# Side-chain changes in a minibinder against a methyltransferase domain

The target was a methyltransferase type 11 domain-containing protein from Caulobacteraceae.

Target sequence: MNFGPASGLGVEDGTADVVLVARAFHNWARADLTDRYMAEFFRALKPGGILAVEQHRAEEGLNATDTASTGYVPESYVIRAAQAAGFELDARSELNANAADDRDHPFGVWTLPPVRRTEQGGRTLTEAERAAFDAIGESDRMTLRFRKPE

Starting binder sequence: MEEAEIEEFLEEVLEYENVSSFIKEILKEAKKNKLLIVARKNDGFFILPVLFGGKRIIIIIEIQRQ

Predicted complex (target, then binder):
């Protein structure tokens, strides 16, 4: 994808009301492009506009580049990156929290529902393993709202 | 992106269980009213600028299937 000057995130700069990121943040965290993407979100939004993030949540204190390969990113990493880009943290929620998710899964977060990856790289989950991961449910996820200052 | 390709993508997104019901409602409304302007696929995620309720919303979502 190209975020060229005229097209940005598919809108002109300063014209978006909301940028909504769902379960995608680890892709640019893994690639060490977080600051670039955050700047693009900030540029696209109107003053007073909203950046909303839902993201599989890694344990605090871990290196985001390392955890991102498994699909997880620490909440503090996202907050710091957003604040560095000029956003203010406006609200947070535990709506998508899941205490049963220990983040230690054979195929990263994608082992869990809804993806339910069952085979990769020569390893196939047993029926018992599949059932155990299904019983965890969906990942533990942050739910954050950031605001571009007026 | 071709309209047919965008339609196929939307059908895929609406089947993906880890997309929140709120995002699905926005995408259903956008599909119904043909309000998608540009849909772009990147490695592992899509960028969807839409108009919903008079607001410009840029939706960025990851889609993976087993």
């Amino acid at each position: 994808m190209n975020f060229g000057p005229a097209s940005g995130l598919g809108v002109e700069d300063g014209t978006a009301d909301v940028v909504l990121v769902a379960r995608a943040f680890h892709n640019w965290a893994r690639a060490d492009l977080t600051d670039r993407y955050m700047a693009e979100f900030f540029r696209a939004l109107k003053p007073g506009g909203i950046l909303a993030v839902e993201q599989h949540r890694a344990e605090e204190g871990l290196n985001a580049t390392d955890t991102a390969s498994t699909g997880y990113v620490p909440e503090s990493y996202v907050i710091r990156a957003a604040q560095a880009a000029g956003f203010e943290l406006d609200a947070r929620s535990e709506l998508n929290a899941n205490a049963a998710d220990d983040r230690d899964h054979p195929f990263g977060v994608w082992t869990l529902p809804p993806v339910r990856r069952t085979e990769q790289g020569g390893r196939t989950l047993t029926e018992a393993e599949r059932a155990a991961f299904d019983a965890i449910g969906e990942s533990d996820r942050m739910t954050l709202r950031f605001r571009k200052p007026e | 992106m071709e309209e047919a390709e965008i339609e196929e993508f939307l059908e895929e997104v609406l089947e993906y269980e880890n997309v929140s019901s709120f995002i699905k409602e926005i995408l259903k409304e956008a599909k119904k009213n043909k309000l998608l302007i540009v849909a772009r696929k990147n490695d592992g995620f899509f960028i969807l600028p839409v108009l919903f309720g008079g607001k410009r919303i840029i939706i960025i979502i990851e889609i993976q299937r087993q």

All structures and binding effects described here came from computation rather than measurement.

## The binder's strands and neighbouring loops

The first variant, Ile47Thr in the binder's second strand, ranked about level with the starting sequence, which remained the working design. Both side chains rested against target Leu9. Threonine is smaller and more polar than isoleucine but shares its branched shape, which may have sufficed here.

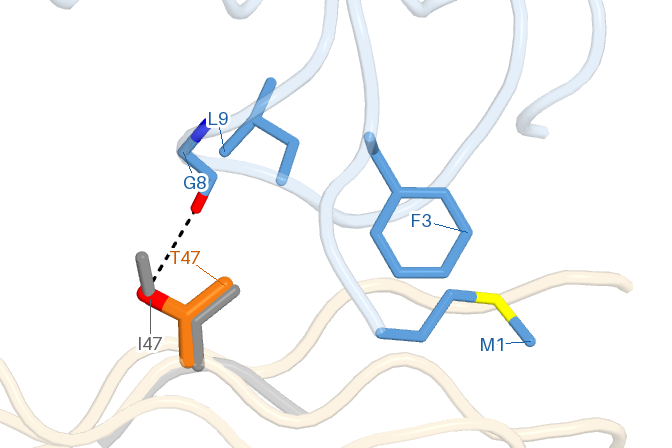
Ile47Thr beside target Gly8 and Leu9, with the old side chain in gray, the new one in orange and target residues in blue. In every panel, a dashed line is a polar contact in that particular model; the description keeps to bonds found in a majority of the models.

The loop mutations Ser20Arg, Asp43Glu and Gln66Glu together ranked worse and were not kept. Arg20 lost serine's marginal contact with target Glu54, Glu43 only grazed the target, and Glu66 gave up glutamine's hydrogen bond to the backbone of target Arg116. The binder also shifted, losing the packing of its Asn18 on target Pro114 and its Gln64 on target Trp110. No single mutation could be blamed.

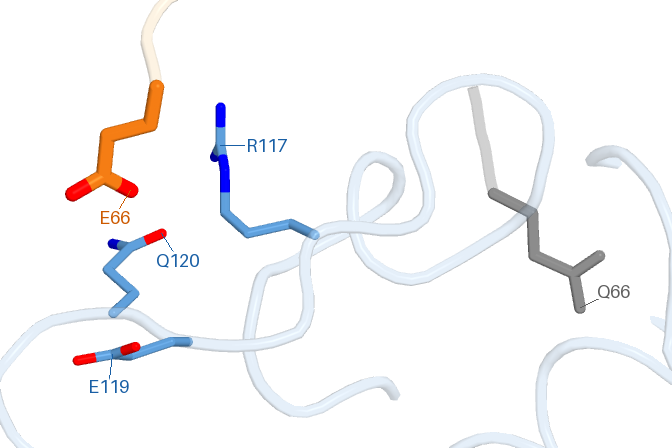
Gln66Glu near target Arg117, Glu119 and Gln120, with the old binder laid onto the new pose.

With Asn42Met in a loop, Pro49Trp in the second strand and Ile58Asn in the third, predicted binding was far weaker. The model could not place this variant reliably. Previously, Asn42 had brushed target Tyr37, Pro49 had met target Val11, and Ile58 had nestled among target Leu9, Val11, Ala16 and Val19. A polar amide would suit that hydrophobic patch poorly, although the bulky tryptophan may also have interfered.

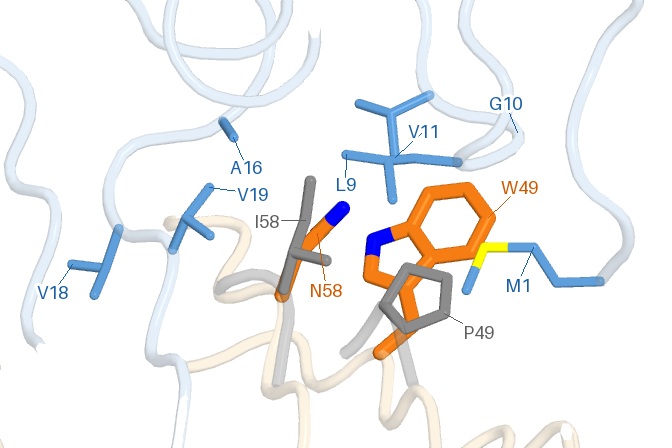
Ile58Asn and Pro49Trp with target Leu9, Val11, Ala16 and Val19.

Ile57Val, in the third strand, left the ranking essentially unchanged and was not adopted. Valine still lay against target Val18, suggesting that isoleucine's extra carbon was dispensable. A new hydrogen bond from the backbone of binder Arg65 to target Arg117 brought no evident benefit.

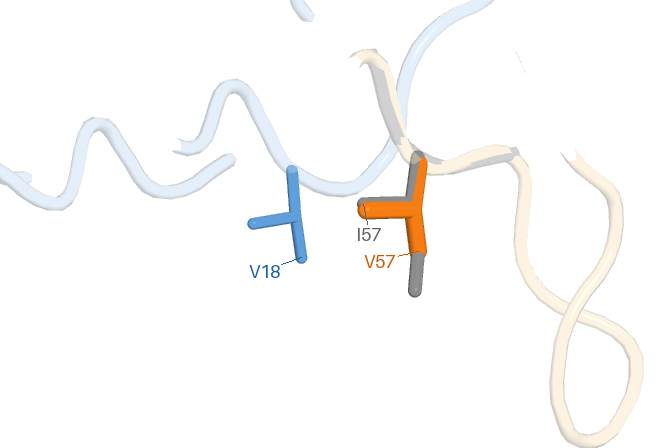
Ile57Val beside target Val18.

A variant combining Ile57Met, Ile58Asn and Glu62Val, all in the third strand, scored far below the working design. Its placement was too uncertain for new contacts to be read. In the working design, Ile57 had touched target Val18, while Glu62 had paired with the backbone of target Ala22 and hydrogen-bonded to target His26 and Trp110. The recurrence of Ile58Asn in a large loss cast suspicion on it without isolating it.

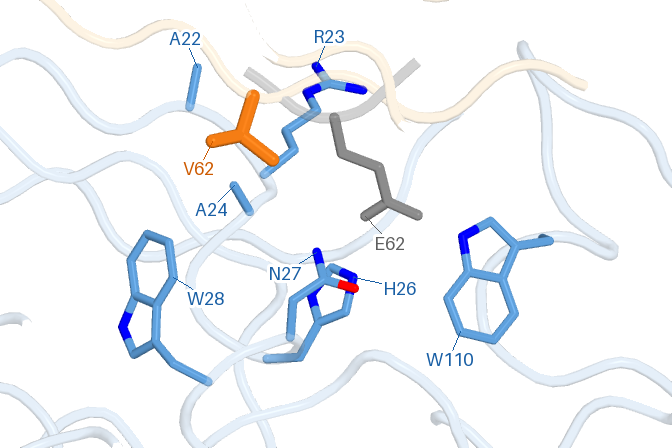
Glu62Val near target Ala22, His26 and Trp110, with the variant laid onto the earlier design's pose.

Glu62Asp alone made no appreciable difference to predicted binding, and glutamate stayed. The shorter acid retained the backbone pairing with target Ala22 and the hydrogen bond to target His26. It lost the bond to target Trp110 but gained contact with target Arg23, so reaching the tryptophan appeared unnecessary.

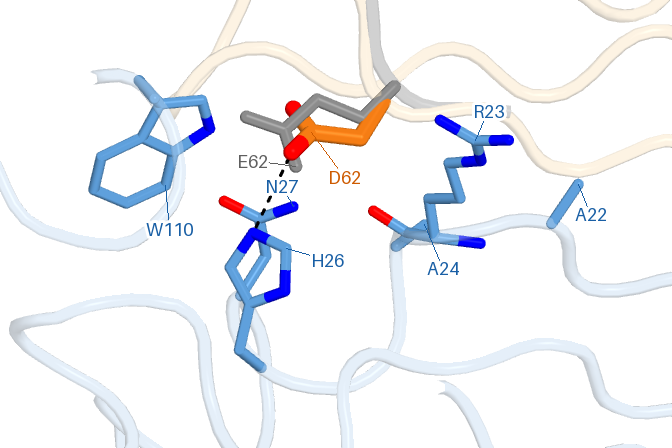
Glu62Asp among target Ala22, Arg23, His26 and Trp110.

By the model, Ile58Met made the binder less likely to bind. The backbone still paired with target Val18 and Leu20, and methionine still met target Val11 and Val19, but contact with target Leu9 and Ala16 disappeared. Hydrophobicity alone therefore seemed insufficient: branched isoleucine probably filled this patch better than a slender, flexible chain.

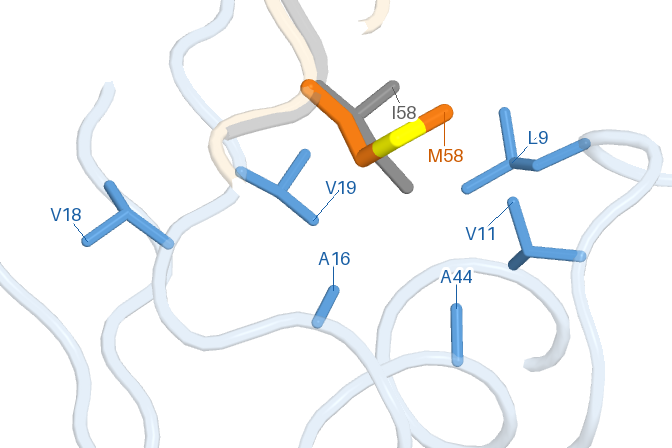
Ile58Met surrounded by target Leu9, Val11, Ala16 and Val19.

The loop mutation Tyr16His, joined by Ile57Val and Glu62Val, ranked far worse. No dependable model of the complex emerged. Tyr16 had made no consistent target contact, and Ile57Val had been harmless alone. Valine at position 62, shared with an earlier large loss, may have fitted poorly beside target His26 and Trp110, but an effect of His16 on the binder's own fold could not be excluded.

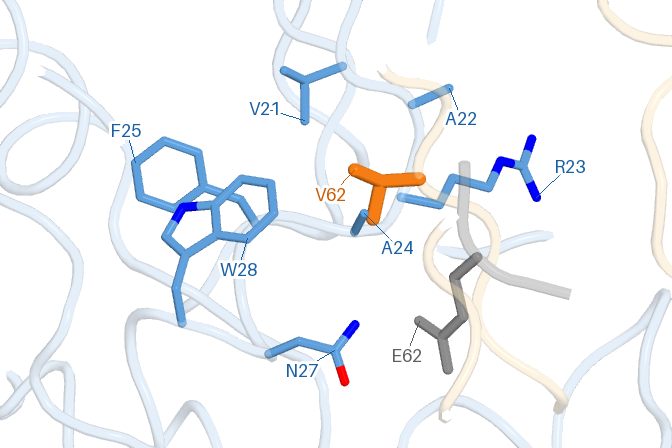
Glu62Val near target Ala22, Arg23 and Ala24, with the variant superimposed on the earlier design's pose.

## Around target Asn27, Trp28 and Val11

Gly44Ser, in the loop before the second strand, scored on a par with the working design and was not carried forward. Serine settled against target Asn27, which glycine had only skimmed. The site evidently had room for a small side chain, though the added contact earned nothing.

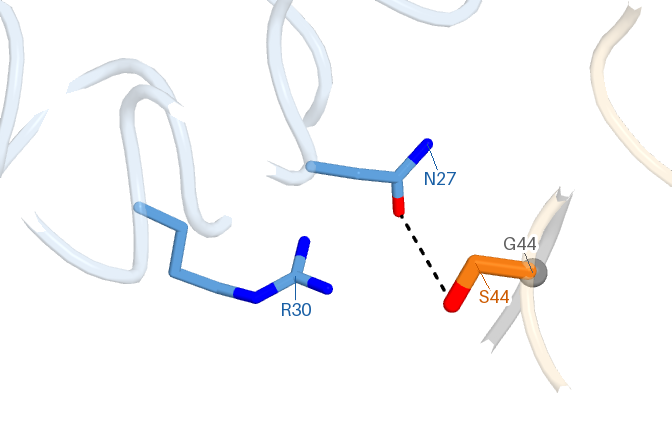
Gly44Ser beside target Asn27 and Arg30.

Predicted binding weakened when Phe22Trp in the second helix was combined with Phe45Gly and Ile60Val in the strands. Trp22 kept phenylalanine's contact with target Leu20. Gly45, however, had nothing to replace the ring that had covered target Ala24, Asn27, Trp28 and Tyr37, and Val60 retained target Val21 and Trp28 but lost Phe41. Elsewhere, binder Asn18 left target Pro114, while binder Arg40 gained a hydrogen bond to the backbone of target Leu9. Removal of the Phe45 ring was a plausible, unproven cause.

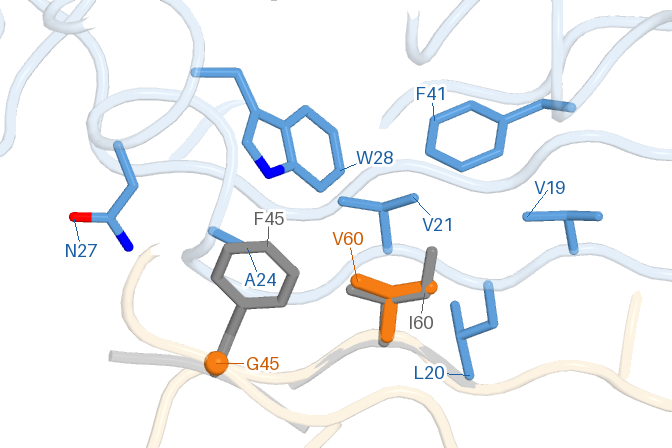
Ile60Val and Phe45Gly with target Val21, Asn27, Trp28 and Phe41.

Pro49Val, in the second strand, ranked better and became the working design. Valine contacted target Val11 just as proline had, so the local contacts did not explain the gain. Because valine favors extended backbones and has the amide hydrogen that proline lacks, it may have made the strand more regular. Farther away, binder Glu62 gained contact with target Arg23, and the backbone of binder Arg65 hydrogen-bonded to target Arg117.

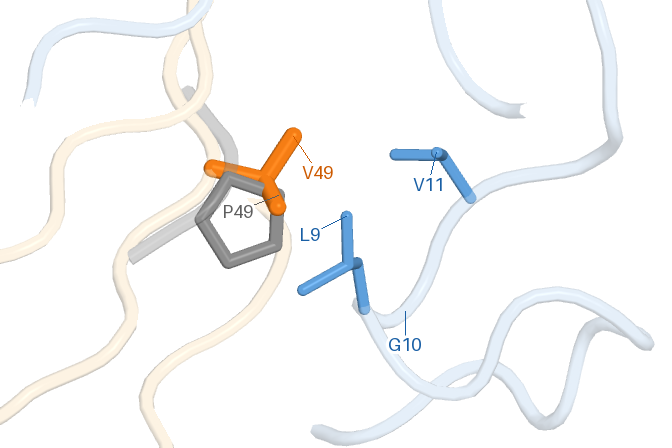
Pro49Val next to target Leu9, Gly10 and Val11.

## The paired strands and the patch at target Leu9

The third-strand mutations Ile58Ser, Ile59Leu, Ile61Leu and Glu62Asp scored far below the new working design. Ser58 preserved the backbone pairing but, of the target's hydrophobic patch, reached only Val19. Leu59 made firmer contact with target Leu20, and Leu61 remained peripheral. Asp62 hydrogen-bonded to target Asn27 in place of Ala22, His26 and Trp110. Since Glu62Asp had earlier been neutral alone, the small, polar Ser58 was the likelier culprit, although the leucines may have contributed.

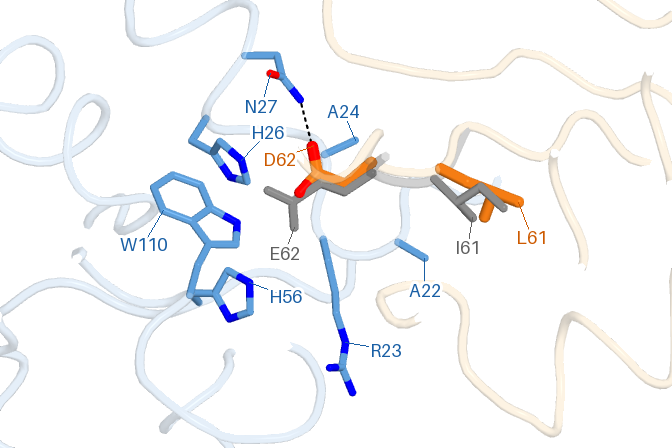
Glu62Asp and Ile61Leu near target Ala22, Ala24, His26 and Asn27.

The loop mutations Glu17Asp and Gly54Ser, together with Phe22Trp and Ile47Gln, made binding much less likely by the model. Asp17 stayed on target Pro114, and Ser54 remained at the fringe of target Asp17. Trp22 picked up target Leu20, while Gln47 lay against target Leu9 and hydrogen-bonded to its backbone. Further hydrogen bonds appeared elsewhere, but binder Val49 lost target Val11, binder Glu62 lost its packing on target Trp110, and binder Arg65 lost its bond to target Arg117. These mixed changes did not clearly explain so large a decline.

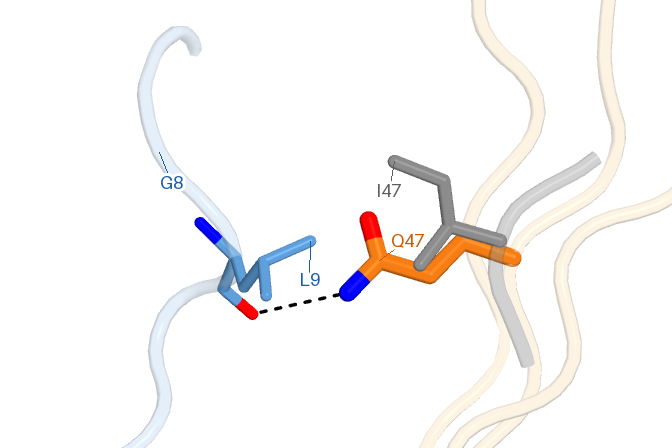
Ile47Gln beside target Gly8 and Leu9.

Ile47Thr, now in the presence of Val49, again ranked about the same and was set aside. Both side chains only brushed target Leu9. Binder Met1 gained contact with target Asn2 and Phe3, and binder Ile6 with target Phe3, to no apparent advantage.

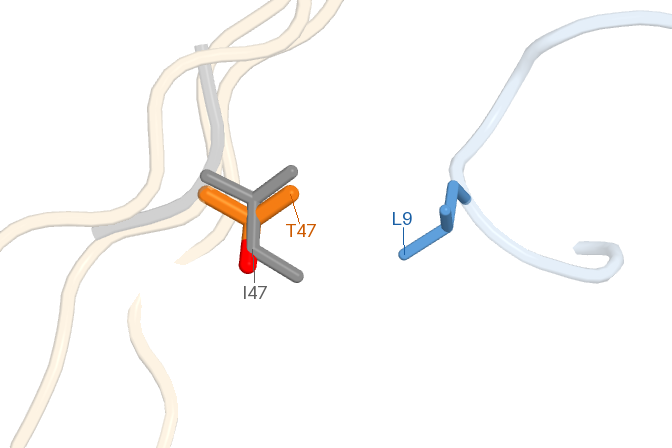
Ile47Thr with target Leu9.

## The target's amino terminus and the surface around Arg23

A variant carrying Ser20Pro in a loop, Val38Ala in the first strand and Ile60Val in the third scored above the working design and replaced it. Whereas serine had grazed target Glu54, Pro20 rested on target Ala22 and may have stiffened the loop. Val60 kept its backbone pairing and, this time, all of isoleucine's packing against target Val21, Trp28 and Phe41.

Ala38, like valine, touched the target's amino-terminal segment only lightly. Its smaller size may have let that segment approach, since binder Met1 and Ile6 now met target Phe3 and binder Phe9 met target Met1. Similar contacts had accompanied the neutral Ile47Thr, however, and the credit belonged to the combination.

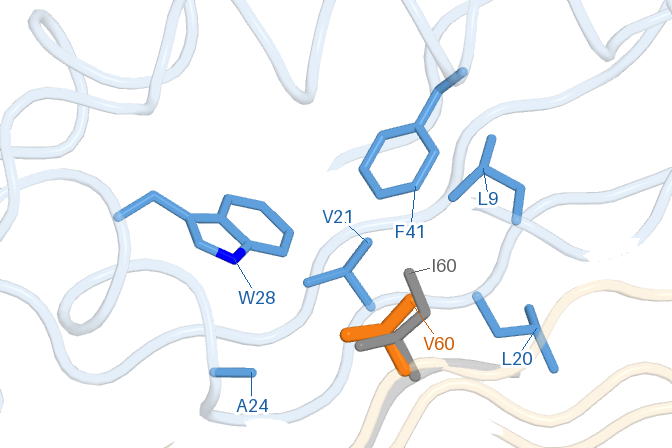
Ile60Val among target Val21, Trp28 and Phe41.

Adding Glu17Pro, Phe22Tyr, Ile47Thr and Glu62Pro gave stronger predicted binding, and all four were carried forward. In its loop, Pro17 extended the contact with target Pro114 to Val115, placing a nonpolar ring against nonpolar neighbours. Tyr22 hydrogen-bonded to target Glu54, which phenylalanine, lacking a hydroxyl, had merely skimmed. Thr47 loosened the contact with target Leu9.

Pro62 retained only target Arg23, giving up the backbone pairing with target Ala22 and the hydrogen bonds to target His26 and Trp110. Binder Gln64 and Gln66 also lost hydrogen bonds. The gains at positions 17 and 22 may have outweighed these losses, but no variant separated the effects.

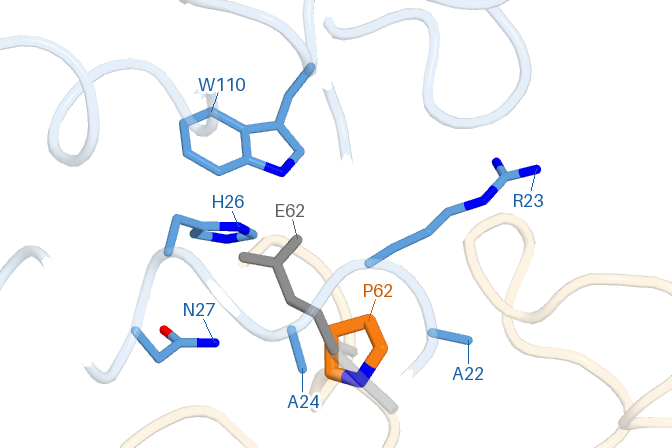
Glu62Pro near target Ala22, Arg23, His26 and Trp110.

Val13Ala in the first helix, Leu48Phe in the second strand and Gln64Leu in the tail produced an essentially equal ranking and were not kept. None of these positions engaged the target consistently before or after mutation. Binder Asn18 gained a hydrogen bond to target His56 and binder Pro62 reached target Ala24, while some packing against target Met1 and Phe3 was lost, perhaps offsetting those gains.

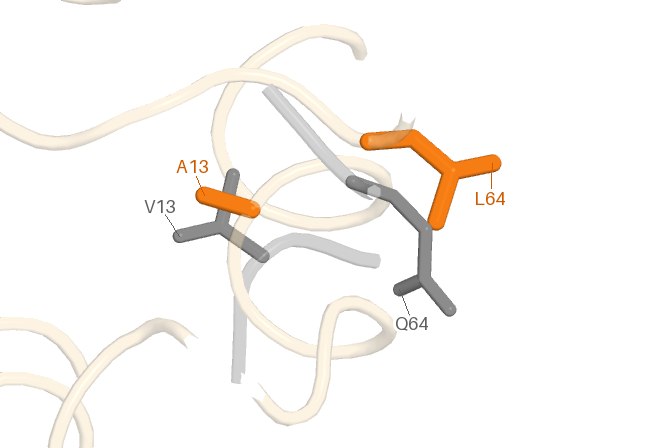
Gln64Leu and Val13Ala, with no target residue close enough to be drawn.

## The interface as a whole

The best design carried Glu17Pro, Ser20Pro, Phe22Tyr, Val38Ala, Ile47Thr, Pro49Val, Ile60Val and Glu62Pro. It ranked far better than the starting sequence, and its interface was predicted with confidence.

Final binder sequence: MEEAEIEEFLEEVLEYPNVPSYIKEILKEAKKNKLLIAARKNDGFFTLVVLFGGKRIIIVIPIQRQ

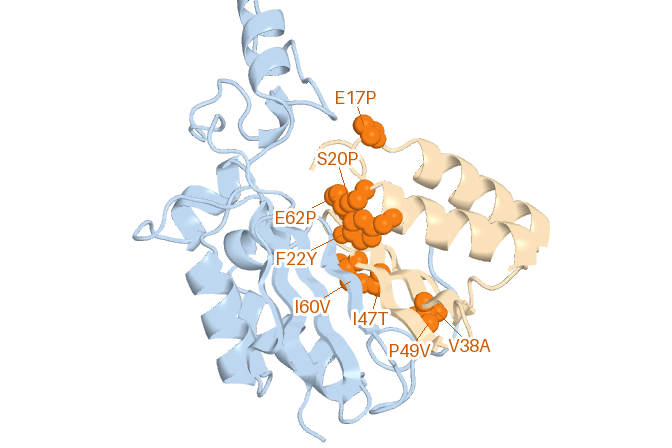
The final complex, with the target in pale blue, the binder in pale orange and side chains that differ from the start as orange spheres.

The predictions favored a binder whose third strand paired, through the backbones of positions 56, 58 and 60, with target Asp17, Val18, Leu20 and Ala22. Hydrophobic side chains accompanied that pairing: branched isoleucine at 58, isoleucine or valine at 57 and 60, and phenylalanine at 45 against target Trp28 and Tyr37. Valine at 49 was the only improvement demonstrated alone.

Around this core, the predictions favored combinations containing prolines at binder positions 17 and 20, alanine at 38, and a tyrosine at 22 able to reach target Glu54. In the best design, binder Ala39, Arg40 and Lys41 also hydrogen-bonded to the target's amino-terminal segment. Position 47 tolerated threonine, and position 62 accepted either acid or, in combination, proline.

The predictions argued against methionine at binder position 58. Less certainly, because they appeared only alongside other mutations, they also disfavored polar residues at 58, glycine at 45, valine at 62, glutamine at 47 and tryptophan at 22 or 49. Preserving the hydrophobic fit along the paired strands was a better guide to predicted binding than adding hydrogen bonds.